The starting design is a 65-residue, three-helix minibinder against the Obg domain of the GTPase Obg from Geotalea daltonii.

Starting design: DENIAAAVEMTLRYFEQALEKVPPGSEKRRLIEEMVEVLKNPDDGVEAMRIVFEKSEELFALAQQ

Target: MSFIDEVKIHVKSGDGGPGCVSFRHEKFIEFGGPDGGDGGKGGNVIVEASRNLSTLLDLRQHPHQKAGSGKNGMGKDRHGAYGKDLRLLLPVGTVIKDAETDEVLADLTEPGQPLVLLKGGRGGQGNARFATATHKAPRFAQPGEPGEERWLRLELKLM

Binder helices 1 and 3 lie along the target loop from Phe140 to Pro146, and helix 3 also reaches target Pro18 and Val21. All structures and outcomes here are computed, and only experiments could confirm them. Edits always refer to the binder and are made on the running best, initially the starting design.

## Mutant 1

What do Y14R and F15W do on helix 1?

Prediction: Together they are computed to be unfavorable. Binder Arg14 gains hydrogen bonds to target Gly123 and Gln142, but leaves Gly144 and approaches the like-charged Arg122. Binder Trp15 keeps the phenylalanine's proline contacts. Neither edit can be blamed alone.

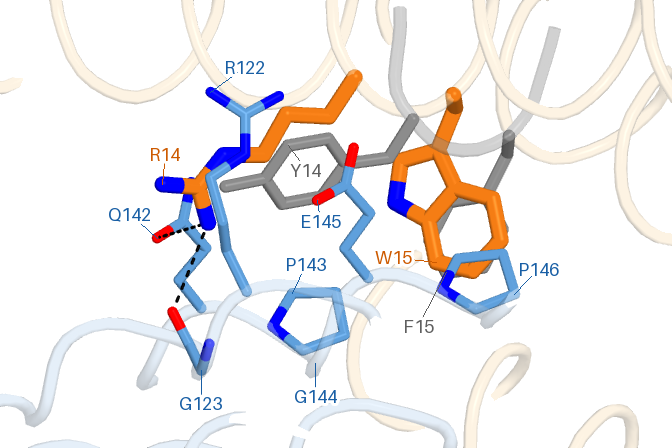
Y14R and F15W near target Arg122, Gln142 and Pro146, with old side chains gray, new ones orange and target residues blue. The close-ups each come from a single predicted structure, whose polar contacts are dashed; the discussion ignores those that don't recur across predictions.

## Mutant 2

What if N3Q joins Y14R and F15W?

Prediction: Predicted binding is again reduced. Early in helix 1, binder Gln3 keeps the hydrogen bond to the target's Arg129 backbone and adds contact with Thr132. The pair shared with the previous mutant is the likely liability.

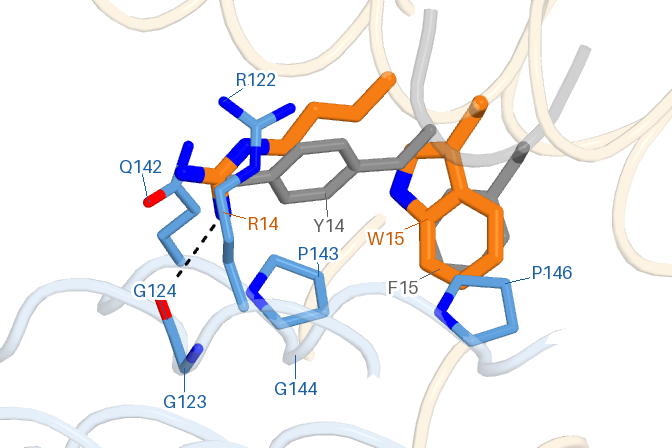
Y14R and F15W beside target Arg122, Gly123 and Pro143.

## Mutant 3

How do K28R on helix 2 and S56H and Q60 in place of Phe60 (F60Q) on helix 3 fare?

Prediction: They are predicted to stabilize the complex and are carried forward. Binder Arg28 remains near target Lys12, but adds salt bridges to Asp15 and Glu149 and a hydrogen bond to Gly147. Binder His56 reaches target Pro18 as well as Pro143, and binder Gln60 hydrogen-bonds to target Asn72. Any of these may contribute.

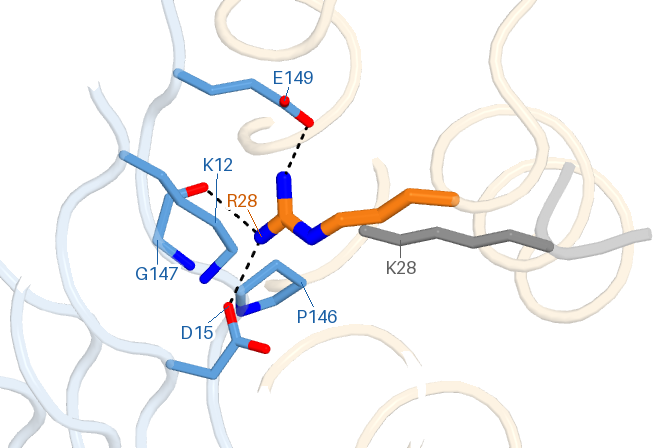
K28R among target Lys12, Asp15 and Glu149.

## Mutant 4

What follows from P23L, in the loop after helix 1, and F53L on helix 3?

Prediction: Predicted binding is greatly improved, making this the running best. Unlike proline, binder Leu23 has a backbone NH, which may explain its new hydrogen bond to target Glu149; it also rests against Trp151. Binder Leu53 keeps target Ala141 and Pro143 while giving up Pro18, Gly19 and Gln142. The credit cannot be divided.

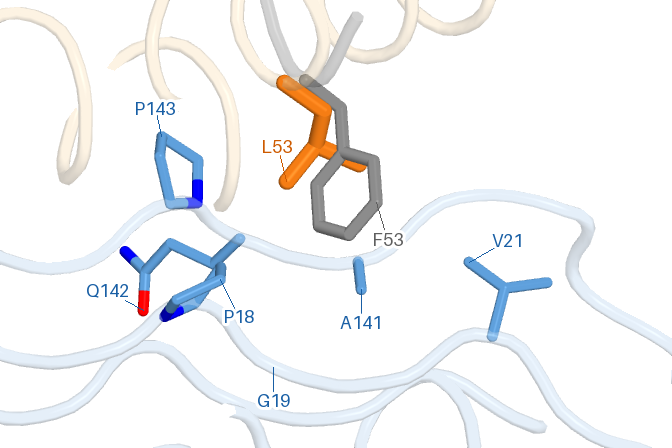
F53L near target Pro18, Ala141 and Pro143.

## Mutant 5

What is the effect of N3Q, A6E and H56Q?

Prediction: Predicted binding is essentially unchanged, so the running best stands. Binder Gln3 meets target Phe130 as asparagine does, and binder position 6 stays out of contact. Binder Gln56 hydrogen-bonds to the backbones of target Gly16 and Gly144, with no net gain for the trio.

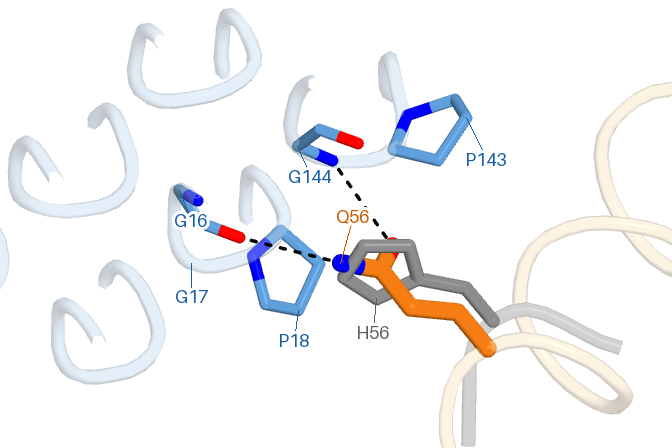
H56Q beside target Gly16, Pro18 and Gly144.

## Mutant 6

What happens with F15H and A63E?

Prediction: The pair is computed to be roughly neutral. Near the end of helix 3, binder Glu63 forms salt bridges with target Lys12 and Lys66 but nears the acidic Asp15. Binder His15 loses target Pro143. Gains and losses may cancel.

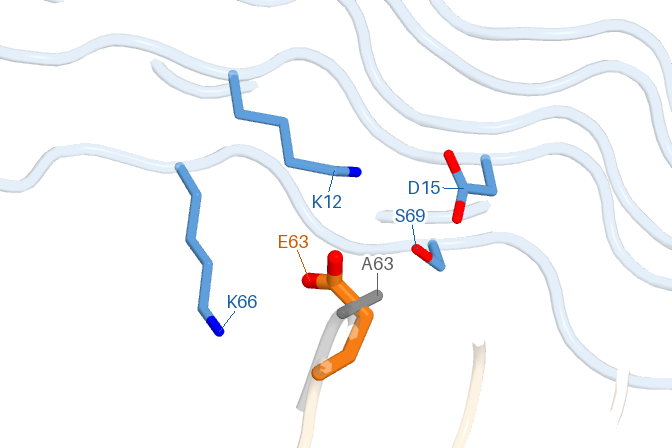
A63E among target Lys12, Asp15 and Lys66.

## Mutant 7

How does helix 3 respond to R50W and Q64E?

Prediction: Predicted binding stays about level. Binder Trp50 reaches target Val21 and the Arg139 backbone, where arginine has no lasting partner, while binder position 64 still only grazes target Lys66. The added contacts bring no evident benefit.

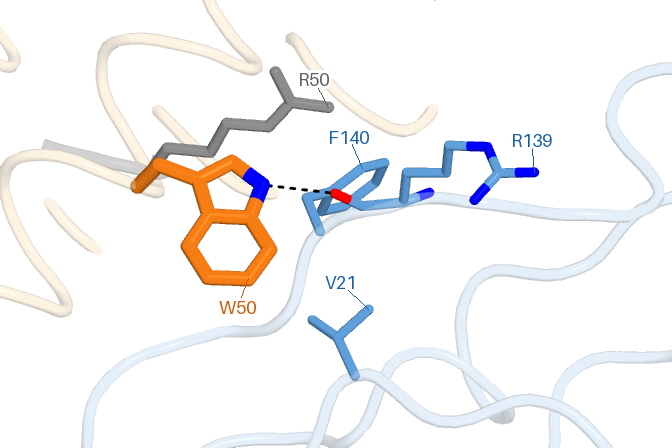
R50W near target Val21, Arg139 and Phe140.

## Mutant 8

What do D1L, L23A and H56E do together?

Prediction: They are predicted to destabilize the complex strongly. Binder Ala23 loses target Trp151 and the backbone hydrogen bond to Glu149, a plausible cause. Binder Leu1 still touches target His135, and binder Glu56 keeps target Pro18 and Pro143, though a charge between prolines could also be costly.

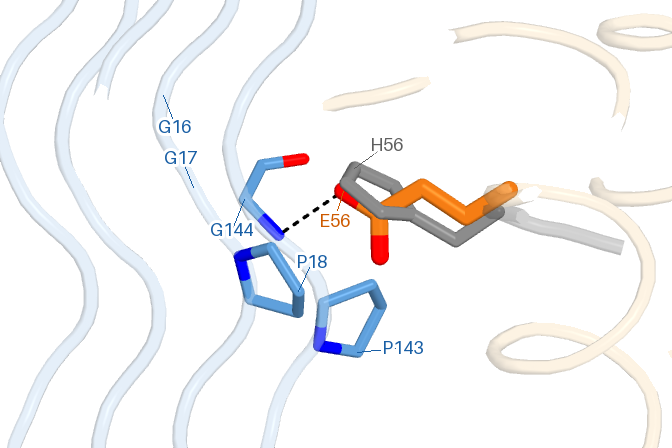
H56E beside target Pro18, Pro143 and Gly144.

## Mutant 9

What comes of R28M with R50A?

Prediction: Predicted binding is sharply reduced. Binder Met28 still touches target Lys12 but cannot supply arginine's salt bridge to Asp15 or its hydrogen bond to Gly147. Binder position 50 has no persistent contact either way, so R28M is the likelier cause.

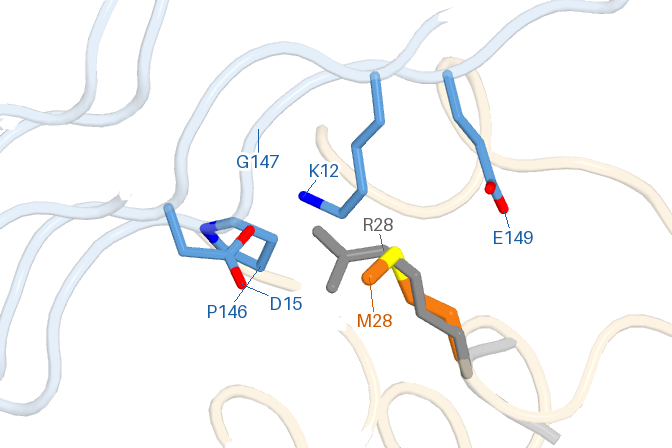
R28M near target Lys12, Asp15 and Gly147.

## Mutant 10

How do D1Y and R28Q compare with the running best?

Prediction: They are computed to be highly unfavorable. Binder Tyr1 lets go of target His135, and binder Gln28 only brushes the patch around target Asp15. This suggests that a neutral polar group cannot replace arginine, although both edits remove contacts.

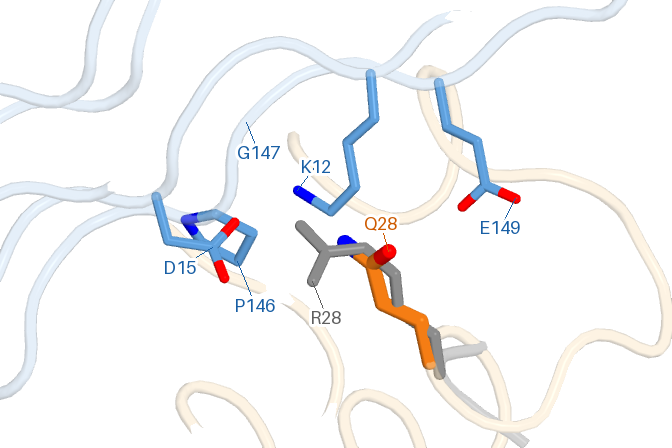
R28Q near target Lys12, Asp15 and Glu149.

## Mutant 11

What happens when Y14R is paired with H56Y?

Prediction: Predicted binding is improved, and both edits enter the running best. Binder Tyr56 keeps histidine's packing, extends it to target Pro146, and hydrogen-bonds to the Gly16 and Gly144 backbones. A ring with a hydroxyl seems well suited to these prolines and glycines. Binder Arg14 trades contact with target Glu145 for a hydrogen bond to Gln142; its share is uncertain.

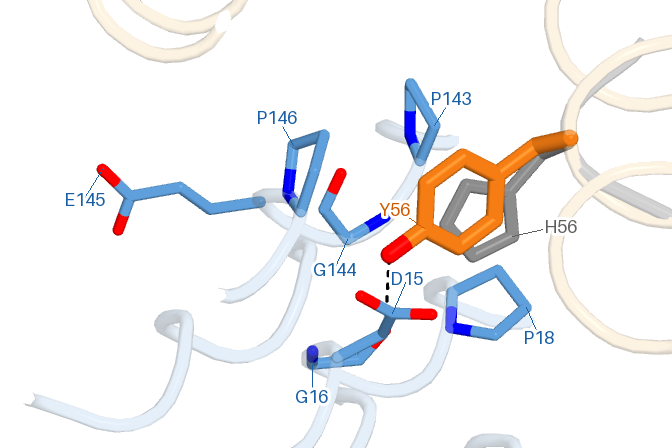
H56Y among target Gly16, Pro18, Pro143, Gly144 and Pro146.

## Mutant 12

What do R14V, F15N and R50L change?

Prediction: Predicted binding is about the same. Binder Val14 swaps target Arg122 and Gln142 for Glu145, binder Asn15 loses most of the proline packing, and binder Leu50 stays peripheral. The contacts do not explain why these losses are tolerated.

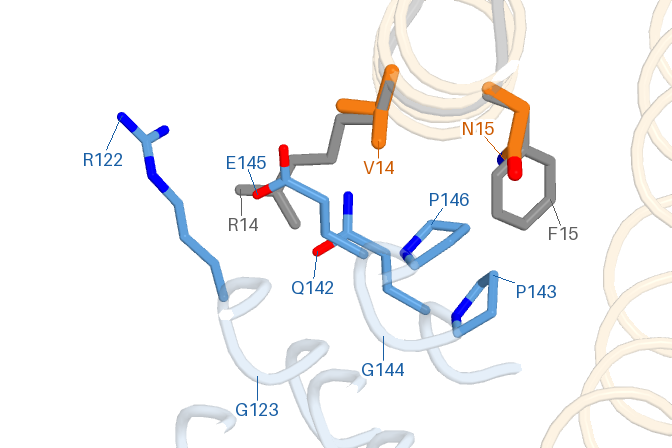
R14V and F15N near target Arg122, Glu145 and Pro146.

## Mutant 13

What is the result of R50P and Y56P?

Prediction: They are predicted to destabilize the complex severely. The binder cannot be placed reliably, so its new contacts are unknown. Two prolines probably disrupt helix 3, besides removing the tyrosine's ring and hydroxyl.

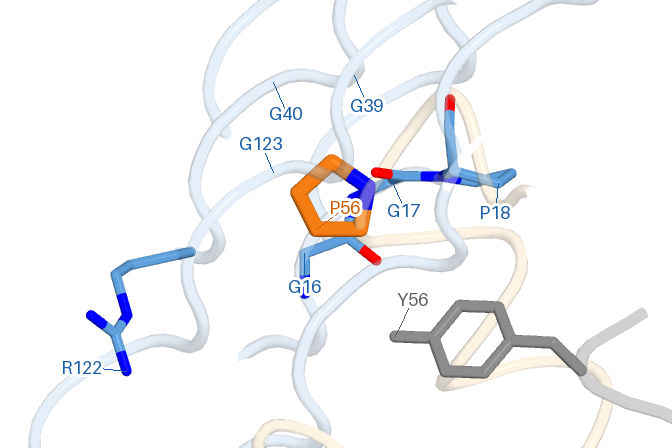
Y56P, overlaid on the earlier design's pose, with target Gly16, Pro18 and Arg122.

## Mutant 14

What if R14Y and Q60F restore two starting residues?

Prediction: The reversal is computed to be unfavorable. Binder Tyr14 touches target Gln142 without arginine's hydrogen bond. Binder Phe60 moves from target Pro18 and Asn72 to Asp15 and Ser69, and three other helix 3 residues lose contacts, perhaps because the helix sits less snugly.

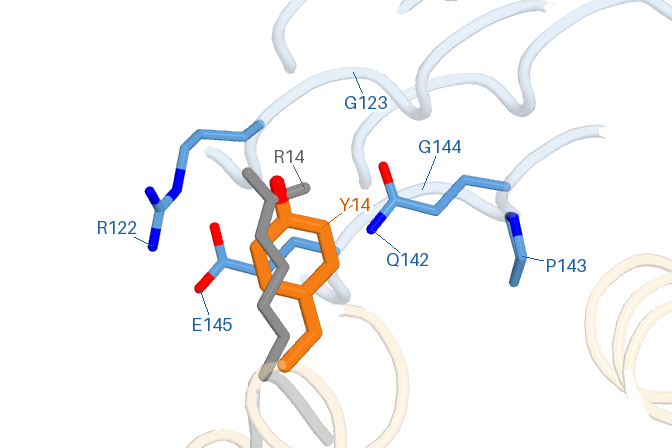
R14Y beside target Arg122, Gln142 and Glu145.

## Mutant 15

How do R14D and Q60T fare at the same positions?

Prediction: They leave predicted binding effectively unchanged. Binder Asp14 forms a salt bridge with target Arg122 but lies near Glu145, exchanging one like-charge pairing for another. Binder Thr60 trades target Pro18 and Asn72 for Asp15, so the glutamine's hydrogen bond appears dispensable.

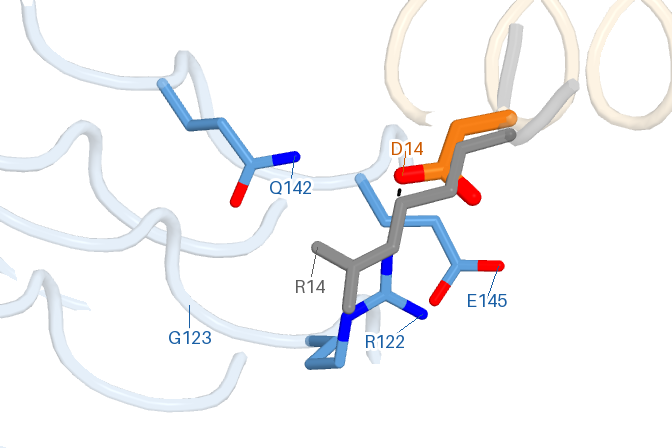
R14D near target Arg122 and Glu145.

## Mutant 16

What do L23R and L53H do?

Prediction: Predicted binding is reduced. Binder Arg23 retains the backbone hydrogen bond to target Glu149 but loses leucine's packing against Glu149, Arg150 and Trp151. Binder His53 leaves target Pro143 for Pro18 and a hydrogen bond to Gly19. Lost nonpolar contact at either site could be responsible.

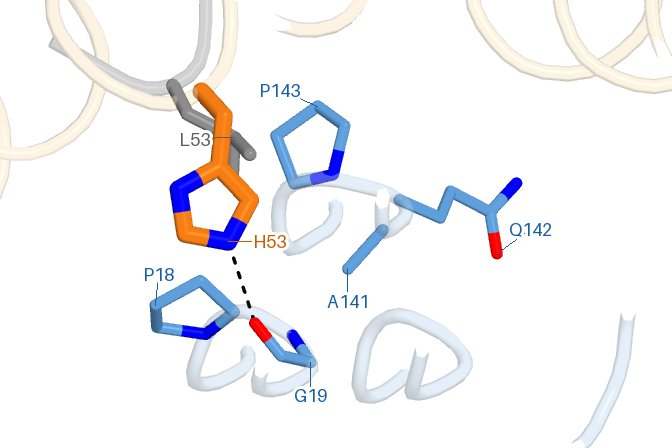
L53H among target Pro18, Gly19, Ala141 and Pro143.

## Mutant 17

What follows from D1R, F15W and L23H?

Prediction: The trio is computed to be very unfavorable. Binder His23 keeps target Glu149 and Trp151 and adds a hydrogen bond to Glu100, but loses Arg150. Binder Arg1 scarcely reaches target His135. Binder Trp15 adds a hydrogen bond to target Gly144, while binder Tyr56 loses target Pro146, possibly through crowding. These modest shifts do not fully explain so large a drop.

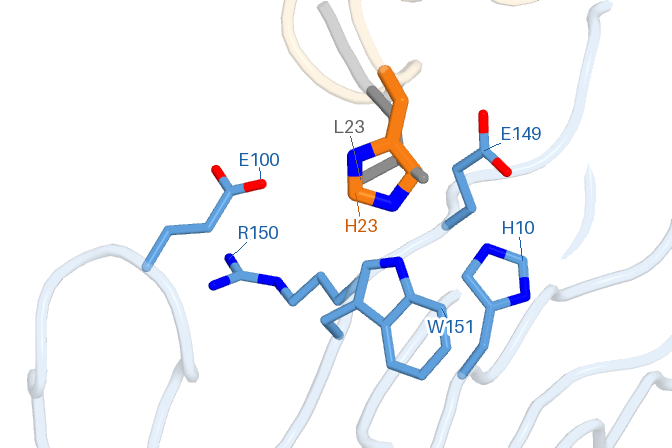
L23H near target Glu100, Glu149 and Trp151.

## Mutant 18

How does helix 1 take R14N and K21R?

Prediction: The computed effect is negligible. Binder Asn14 hydrogen-bonds to target Arg122 instead of Gln142. Binder Arg21 preserves lysine's salt bridge to target Glu148 and its backbone pairing with Glu149, as befits a conservative swap.

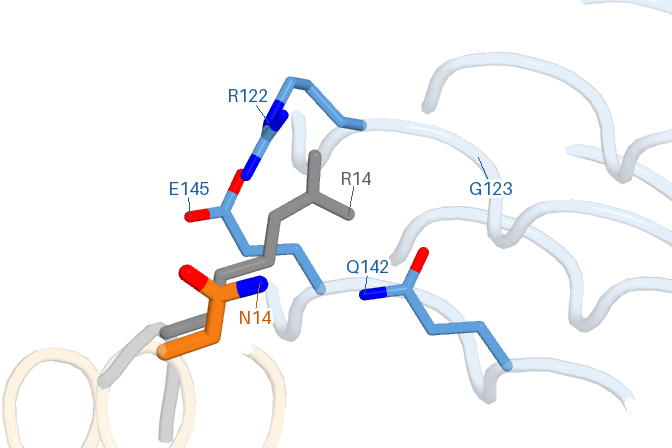
R14N beside target Arg122 and Gln142.

## Mutant 19

What happens with R14Y, L53A and Y56S?

Prediction: These edits are predicted to destabilize the complex. Binder Ala53 and Ser56 seem too short to cover the surface around target Pro143, and nearly all their predecessors' contacts disappear. Binder Tyr14 gains target Glu145 but lacks the hydrogen bond to Gln142.

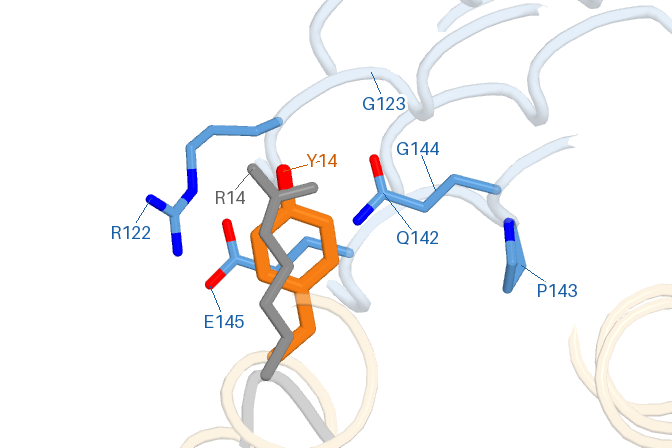
R14Y with target Arg122, Gln142 and Glu145.

## The overall best

Mutant 11 is the overall best, carrying Y14R, P23L, K28R, F53L, S56Y and F60Q. Its predicted binding is greatly improved over the start, and its interface is modelled with confidence.

Final design: DENIAAAVEMTLRRFEQALEKVLPGSERRRLIEEMVEVLKNPDDGVEAMRIVLEKYEELQALAQQ

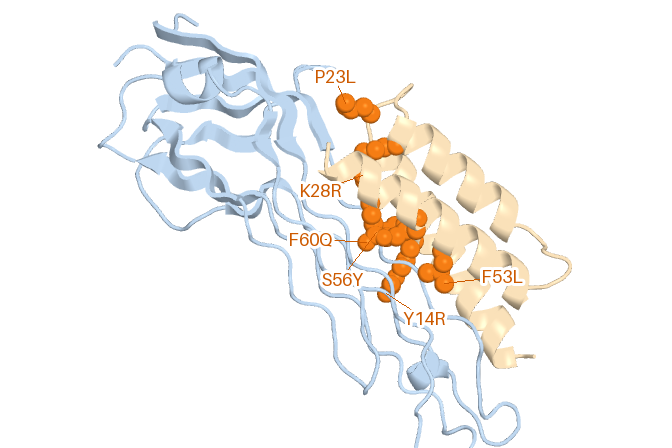
The whole final complex, with the target pale blue, the binder pale orange and side chains that differ from the start as orange spheres.

## What does this target want from a binder?

The predictions favor three main anchors, inferred from edits made in combination. Arginine at binder position 28 pairs with target Asp15 and Glu149. Leucine at binder position 23 combines a backbone hydrogen bond to target Glu149 with packing against Trp151. Tyrosine at binder position 56 covers target Pro18, Pro143 and Pro146 and bonds to glycine backbones, supported by binder Leu53 against target Ala141 and Pro143.

Binder position 14 tolerates arginine, valine, aspartate or asparagine, and position 60 glutamine or threonine. The predictions argue against a neutral residue at binder position 28, a small or polar one at 23, shortening 53 and 56 together, and prolines within helix 3. Tryptophan at binder position 15 also warrants caution, since every mutant carrying it has reduced predicted binding.